Antibody edits against Bacteroides lactoylglutathione lyase

This site on Bacteroides lactoylglutathione lyase combines a nonpolar patch of methionine, leucine and phenylalanine with several lysines and an arginine. A binder must cover the patch while accommodating flexible, charged side chains that are costly to pull out of water.

Target sequence: MLENARFHHIGFAVNDIEKVKPEYVAGGYVVSETVIEPIQKVYVAYACREGFPTVELLQPLDETSPIVKILAKNGPTPYHICYAVDDIDEAMQELRARKFMPLAKPIPGHGLDDALMVFMFKKNVGLVQLAQIKE

Starting antibody Fv: VH: EVQLVESGGGLVQPGGSLRLSCAASGFTLSDYTIHWVRQAPGKGLEWVAYIYEKVGVKSYADSVKGRFTISADTSKNTAYLQMNSLRAEDTAVYYCARFVFGGDEDDYFDYWGQGTLVTVSS VL: DIQMTQSPSSLSASVGDRVTITCRASQSINDNVAWYQQKPGKAPKLLIYSASSLASGVPSRFSGSRSGTDFTLTISSLQPEDFATYYCQQYFVLPFTFGQGTKVEIK

Co-folded model of the target and the binder:
């Protein structure tokens, strides 16, 4: 499954990115400025540390954000892994063969320099995000 | 035992609003994706919107985006389609349908309601 | 969006004939195709899913196949109750899209 994919980040839903940033900074992470993803209806920031998985912090933009239910049910929580792939259509075909379903059509991710991205879901496995980022 | 029953169709003027209901029985609505598919008189089928309440996601066809809102009330086991700014081209029979996907089983629309007619006319 | 180009738009056939309806997808969609039968005034009824799997309770005279992006519904021996409109549908990615339909008329 996705033999040519590379790890990109762990998506972590939070209620308030600005309250969380200092804990990551104290942990040696460099945290990006918070930006808006209007299509996904979230604020995002990336926490990076050499040798550690990158963490994408996500906060709801408003009550229409798809992560509102995740936060209401679980509190702050990791909820997806994003893989970088060379060809998102080919990667989607591989995951569809494994019975993952895309939750929407691929859209550009502003926090990923407008790389195409899509969330794929499989019952009992959870959410996987694909981002088209060529090597 | 599994049933989907649409209601709320009727005659409405252009620019008006209407709310359709899809009452589910024999299964828990939030465990499935629930879709609206419409069929204009004498025409083919057009996918309109879906909701996956369990995961909290929704999606809309471009033709209705910004005008229609899909929602669900799990306590009533019912999905809704709020239709605003209606146009003559929205005239159709509206079906709700259950789609099973995201598991190890095969995907497909396994149950459809009987449909409710929406007529948008002066 | 993925277009499903269905042909023919209509056909006339006799009871006992073999009927073939085709759909072409505008891109690769794996086996994520369903076929539906719709009679006037009724909701669509699932015939085939996953391109070739027969839905429960559907007569064995119906079959589906795939060759690349070309999908086929075959009725091996047409019966009077098969007078209907048939639709293919892709469910590979949203928005789900349907072929324009094939009306099968019995001579």

All structures here are predicted, and the binding outcomes are computed from them rather than measured. Numbering is sequential along each chain, and residues without a heavy-chain or light-chain label belong to the target. Each mutant is made from, and compared with, the best design so far, called the parent.

1. Heavy-chain G56N replaces a CDR-H2 glycine that grazes Pro66 and Lys69. Predicted binding is unchanged, and the parent stays. The asparagine rests against both residues and hydrogen-bonds to the Ser65 backbone, which may only repay the cost of shedding its bound water.

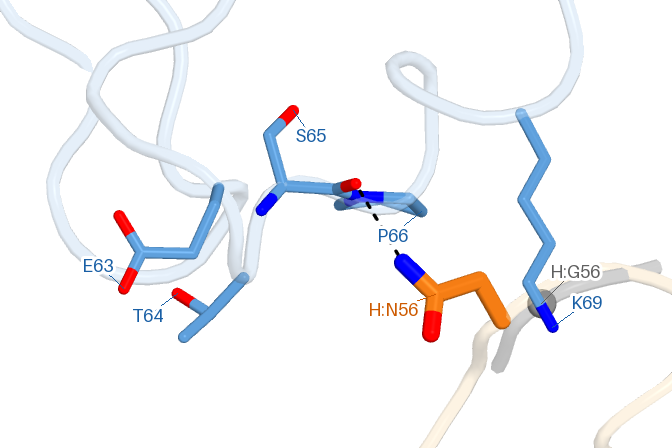
Heavy-chain G56N near target Ser65, Pro66 and Lys69, with the old residue in gray, the new in orange and the target in blue. Each close-up shows one of several predicted models, with close polar atoms joined by dashes; only those that persist from model to model count as bonds in the text.

2. Heavy-chain G102D alters a CDR-H3 glycine whose backbone hydrogen-bonds to that of Lys123. The edit leaves predicted binding unchanged and is not kept. The aspartate only brushes Lys123, and heavy-chain Asp104 loses its salt bridge to Lys122. General attraction to nearby lysines may offset the lost bonds.

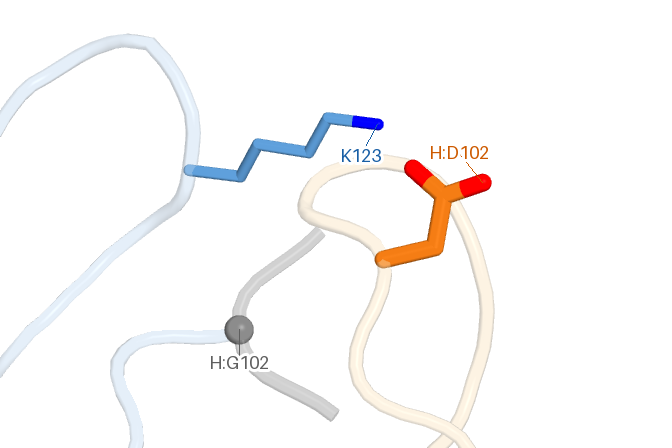
Heavy-chain G102D beside target Lys123, with the parent laid onto the mutant's pose.

3. Heavy-chain G56N and F101Q change the glycine near Pro66 and Lys69 and a CDR-H3 phenylalanine lying against Met101 and Leu103. Predicted binding is reduced, so both are dropped. The glutamine holds Met101 but not Leu103, and the Lys122 salt bridge disappears. Since G56N alone is neutral, losing the nonpolar ring is the likely cause.

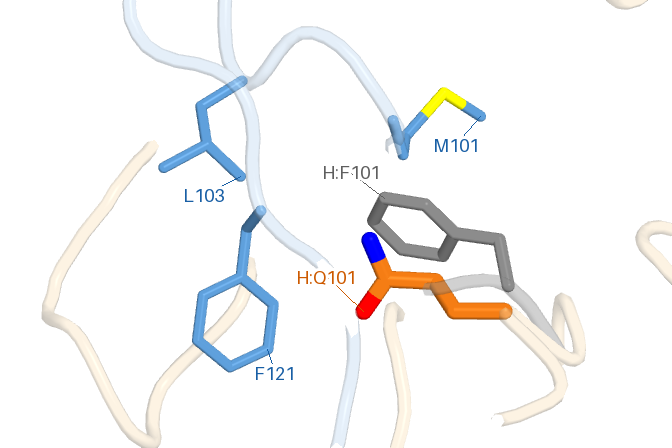
Heavy-chain F101Q with target Met101, Leu103 and Phe121.

4. Heavy-chain D104P replaces the CDR-H3 partner of Lys122, while light-chain F92Y alters a CDR-L3 ring lying across Met92, Gln93 and Arg96. With predicted binding reduced, the parent stands. Proline cannot form the salt bridge, and the tyrosine loses Met92. Either loss could be responsible, as could a stiffer CDR-H3.

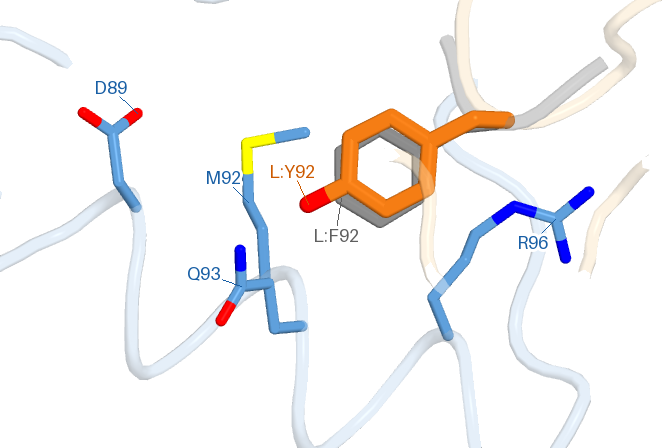
Light-chain F92Y with target Met92, Gln93 and Arg96.

5. Light-chain F96Y adds a hydroxyl to a CDR-L3 ring that contacts Met101. Predicted binding is unchanged, and the edit is set aside. The tyrosine only skims Met101, while Lys105 trades a salt bridge with heavy-chain Asp62 for contact with light-chain Val93. These shifts may roughly cancel.

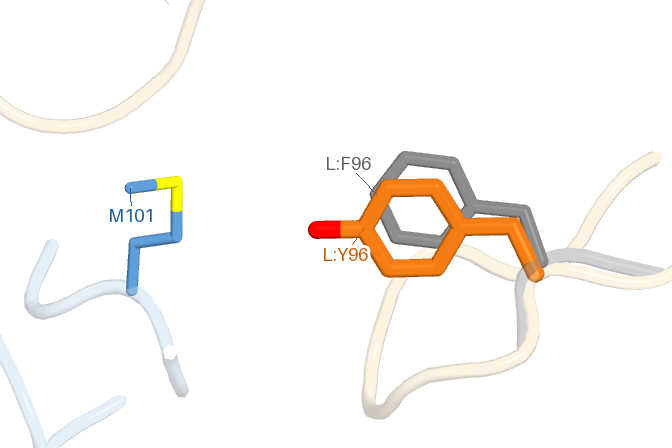
Light-chain F96Y beside target Met101.

6. Heavy-chain G56R and G103I replace two glycines, the first grazing Pro66 and Lys69 and the second, in CDR-H3, grazing Lys99, Lys122 and Lys123. Predicted binding is greatly reduced, and neither is kept. The mutant cannot be placed reliably on the target, so its contacts are unknown. Repulsion from Lys69 and crowding of CDR-H3 are both plausible.

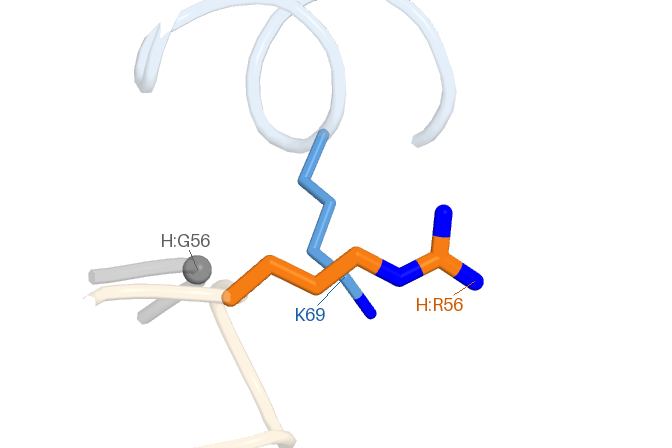
Heavy-chain G56R near target Lys69, with the mutant laid onto the parent's pose.

7. Heavy-chain G103Y changes only the glycine beside Lys99, Lys122 and Lys123. The mutant is discarded, with predicted binding greatly reduced. The tyrosine settles against Lys122, and the contacts do not explain the drop. The loop may need glycine's small size or its access to unusual backbone angles.

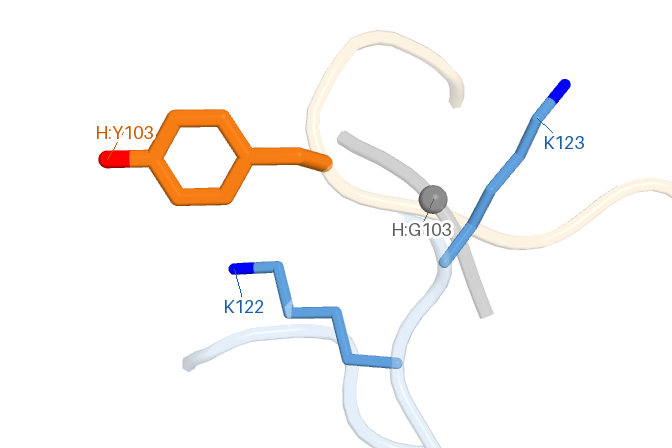
Heavy-chain G103Y with target Lys122 and Lys123.

8. Heavy-chain K54E reverses the charge of a CDR-H2 residue that has no consistent target contact. Predicted binding is improved, and this mutant becomes the parent. The glutamate forms a salt bridge with Lys73, next to the existing pair of heavy-chain Glu53 and Lys69. The edit probably turns long-range repulsion into attraction.

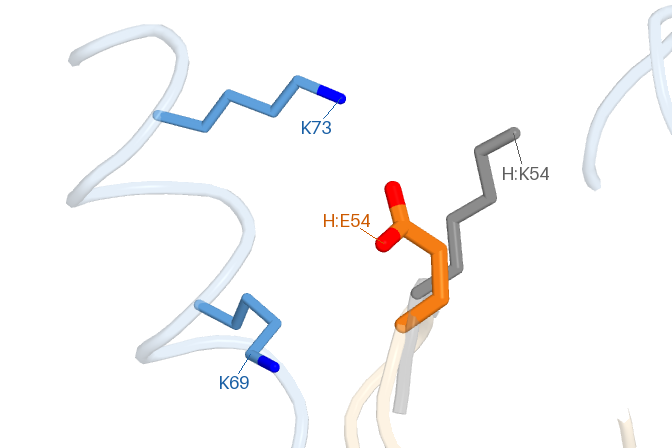
Heavy-chain K54E with target Lys69 and Lys73.

9. Heavy-chain V100D and D104E change a CDR-H3 valine with no lasting contact and the aspartate paired with Lys122. Together they give improved predicted binding and are carried forward. Heavy-chain Asp100 forms a salt bridge with Lys123, which also gains a hydrogen bond to the heavy-chain Asp31 backbone, while the glutamate keeps Lys122. Anchoring Lys123 is a plausible reason, but neither edit is tested alone.

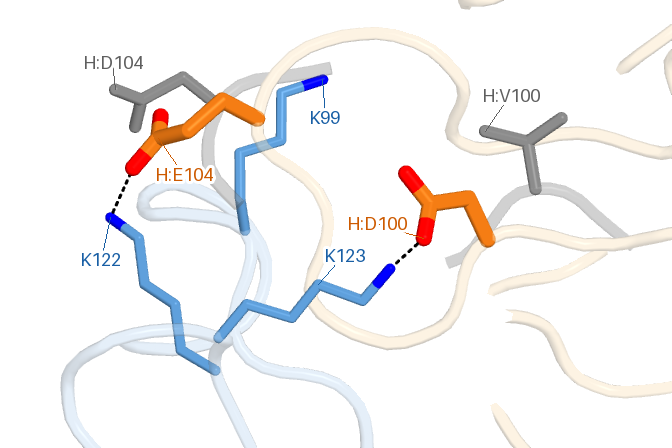
Heavy-chain V100D and D104E with target Lys99, Lys122 and Lys123.

10. Heavy-chain G103L replaces the glycine now brushing Lys99 and Lys123, and light-chain S28Q lengthens a CDR-L1 serine at the edge of Gln93. Predicted binding is reduced, leaving the parent in place. Neither new side chain makes much contact, and Lys123 loses its bonds to heavy-chain Asp31, Asp100 and Gly102. A distorted CDR-H3 would fit the other replacements of this glycine, though S28Q may contribute.

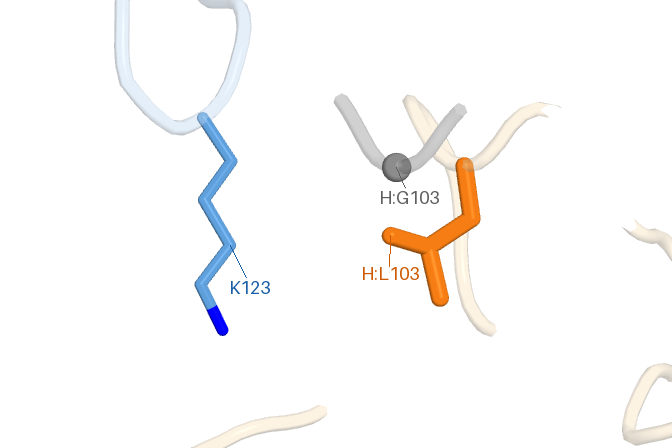
Heavy-chain G103L near target Lys123.

11. Heavy-chain F101V shrinks the side chain resting on Met101, and light-chain S28G removes the one near Gln93. The result is reduced predicted binding, and both are dropped. The valine reaches Met101 and Phe121, so lost contacts offer no clear explanation. It may fill the patch less fully than a ring, or the glycine may loosen CDR-L1.

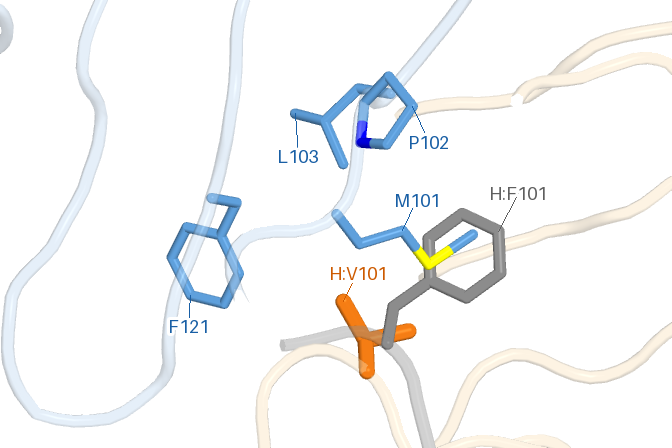
Heavy-chain F101V with target Met101, Leu103 and Phe121.

12. Light-chain L94I reshapes a CDR-L3 leucine that skims the loop from Pro102 to Lys105. Predicted binding is unchanged, and the parent stays. The isoleucine sits against Ala104, and heavy-chain Phe101 regains Leu103. Side chains of equal size and similar hydrophobicity seem interchangeable here.

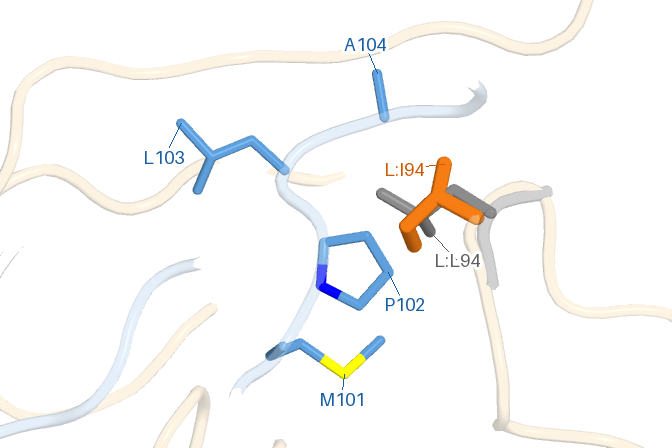
Light-chain L94I beside target Pro102, Leu103 and Ala104.

13. Light-chain Y91S and F92Y alter two CDR-L3 residues whose backbones hydrogen-bond to Arg96, the second also covering Met92, Gln93 and Arg96. The pair leaves predicted binding unchanged and is not kept. Both backbone bonds survive, and the new tyrosine bonds to the Gln93 backbone. Heavy-chain Asp106 also engages Arg96, and these gains may balance the loss of Met92 contact and the Lys122 salt bridge.

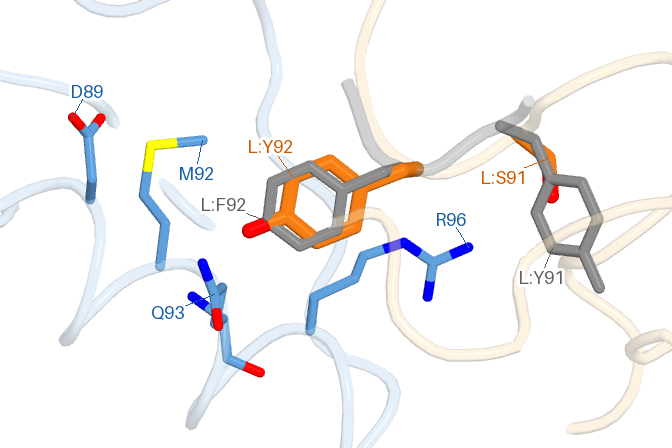
Light-chain Y91S and F92Y with target Met92, Gln93 and Arg96.

14. Heavy-chain V55L enlarges a CDR-H2 valine touching Phe121, and light-chain L94I again replaces the leucine along Pro102 to Lys105. Predicted binding is improved, and both edits enter the parent. Heavy-chain Leu55 spans Leu103 and Phe121, while the isoleucine makes only glancing contact. Because L94I alone is neutral, the gain probably comes from V55L covering more of the nonpolar patch.

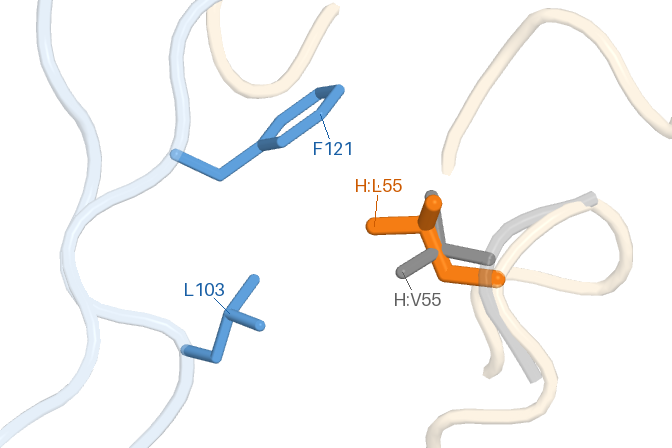
Heavy-chain V55L with target Leu103 and Phe121.

15. Heavy-chain L55F and F101Q change the leucine on Leu103 and Phe121 and the phenylalanine on Met101 and Leu103. Predicted binding is greatly reduced, so the parent stands. The new ring keeps Phe121, and the glutamine keeps Met101 and bonds to the Pro102 backbone, but both lose Leu103. Uncovering that leucine is a likely cost, with each edit's share unknown.

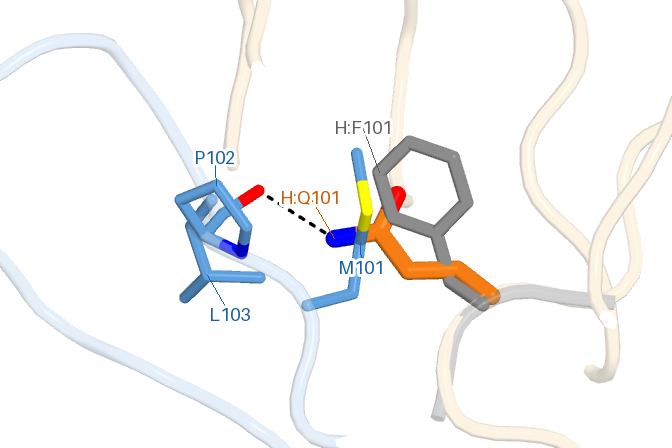
Heavy-chain F101Q with target Met101, Pro102 and Leu103.

16. Light-chain N30L replaces a CDR-L1 asparagine that lies against Gln93 and hydrogen-bonds to its backbone. Predicted binding comes out unchanged, and the edit is not kept. The leucine moves onto Arg96 and Ala97, while light-chain Ser28 takes up hydrogen bonding to Gln93, which probably compensates.

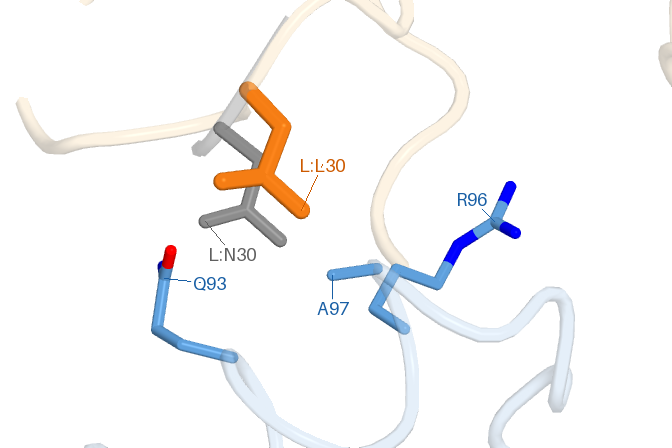
Light-chain N30L with target Gln93, Arg96 and Ala97.

The best design is mutant 14, carrying heavy-chain K54E, V55L, V100D and D104E with light-chain L94I. Its predicted binding is greatly improved over the start, and its interface is modelled with confidence.

Final sequence: VH: EVQLVESGGGLVQPGGSLRLSCAASGFTLSDYTIHWVRQAPGKGLEWVAYIYEELGVKSYADSVKGRFTISADTSKNTAYLQMNSLRAEDTAVYYCARFDFGGEEDDYFDYWGQGTLVTVSS VL: DIQMTQSPSSLSASVGDRVTITCRASQSINDNVAWYQQKPGKAPKLLIYSASSLASGVPSRFSGSRSGTDFTLTISSLQPEDFATYYCQQYFVIPFTFGQGTKVEIK

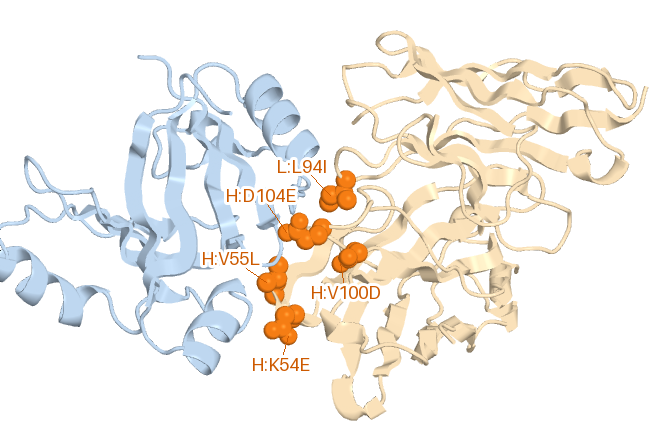
The final complex, with the target in pale blue, the antibody in pale orange and side chains that differ from the start as orange spheres.

The predictions favor acidic side chains placed to pair with the target's positive charges: heavy-chain Glu53 and Glu54 with Lys69 and Lys73, heavy-chain Asp100 with Lys123, and heavy-chain Asp106 and Asp107 around Lys99 and Arg96. Placement matters, since an acid at heavy-chain position 102 adds nothing. The case for heavy-chain Glu104 is weaker, as its Lys122 salt bridge is absent from the final model.

Over Met101, Leu103 and Phe121, they favor nonpolar cover from heavy-chain Leu55 and Phe101, alongside the unedited heavy-chain Tyr52 and Val57. Light-chain positions 91 and 92 hold Arg96 through their backbones, with an aromatic ring at 92 lying along the target helix. Light-chain positions 30, 94 and 96 tolerate the edits tried.

The predictions argue against bulk at heavy-chain Gly103 and against smaller or polar replacements for heavy-chain Phe101. Every mutant that changes either has reduced predicted binding, although only the glycine is tested alone.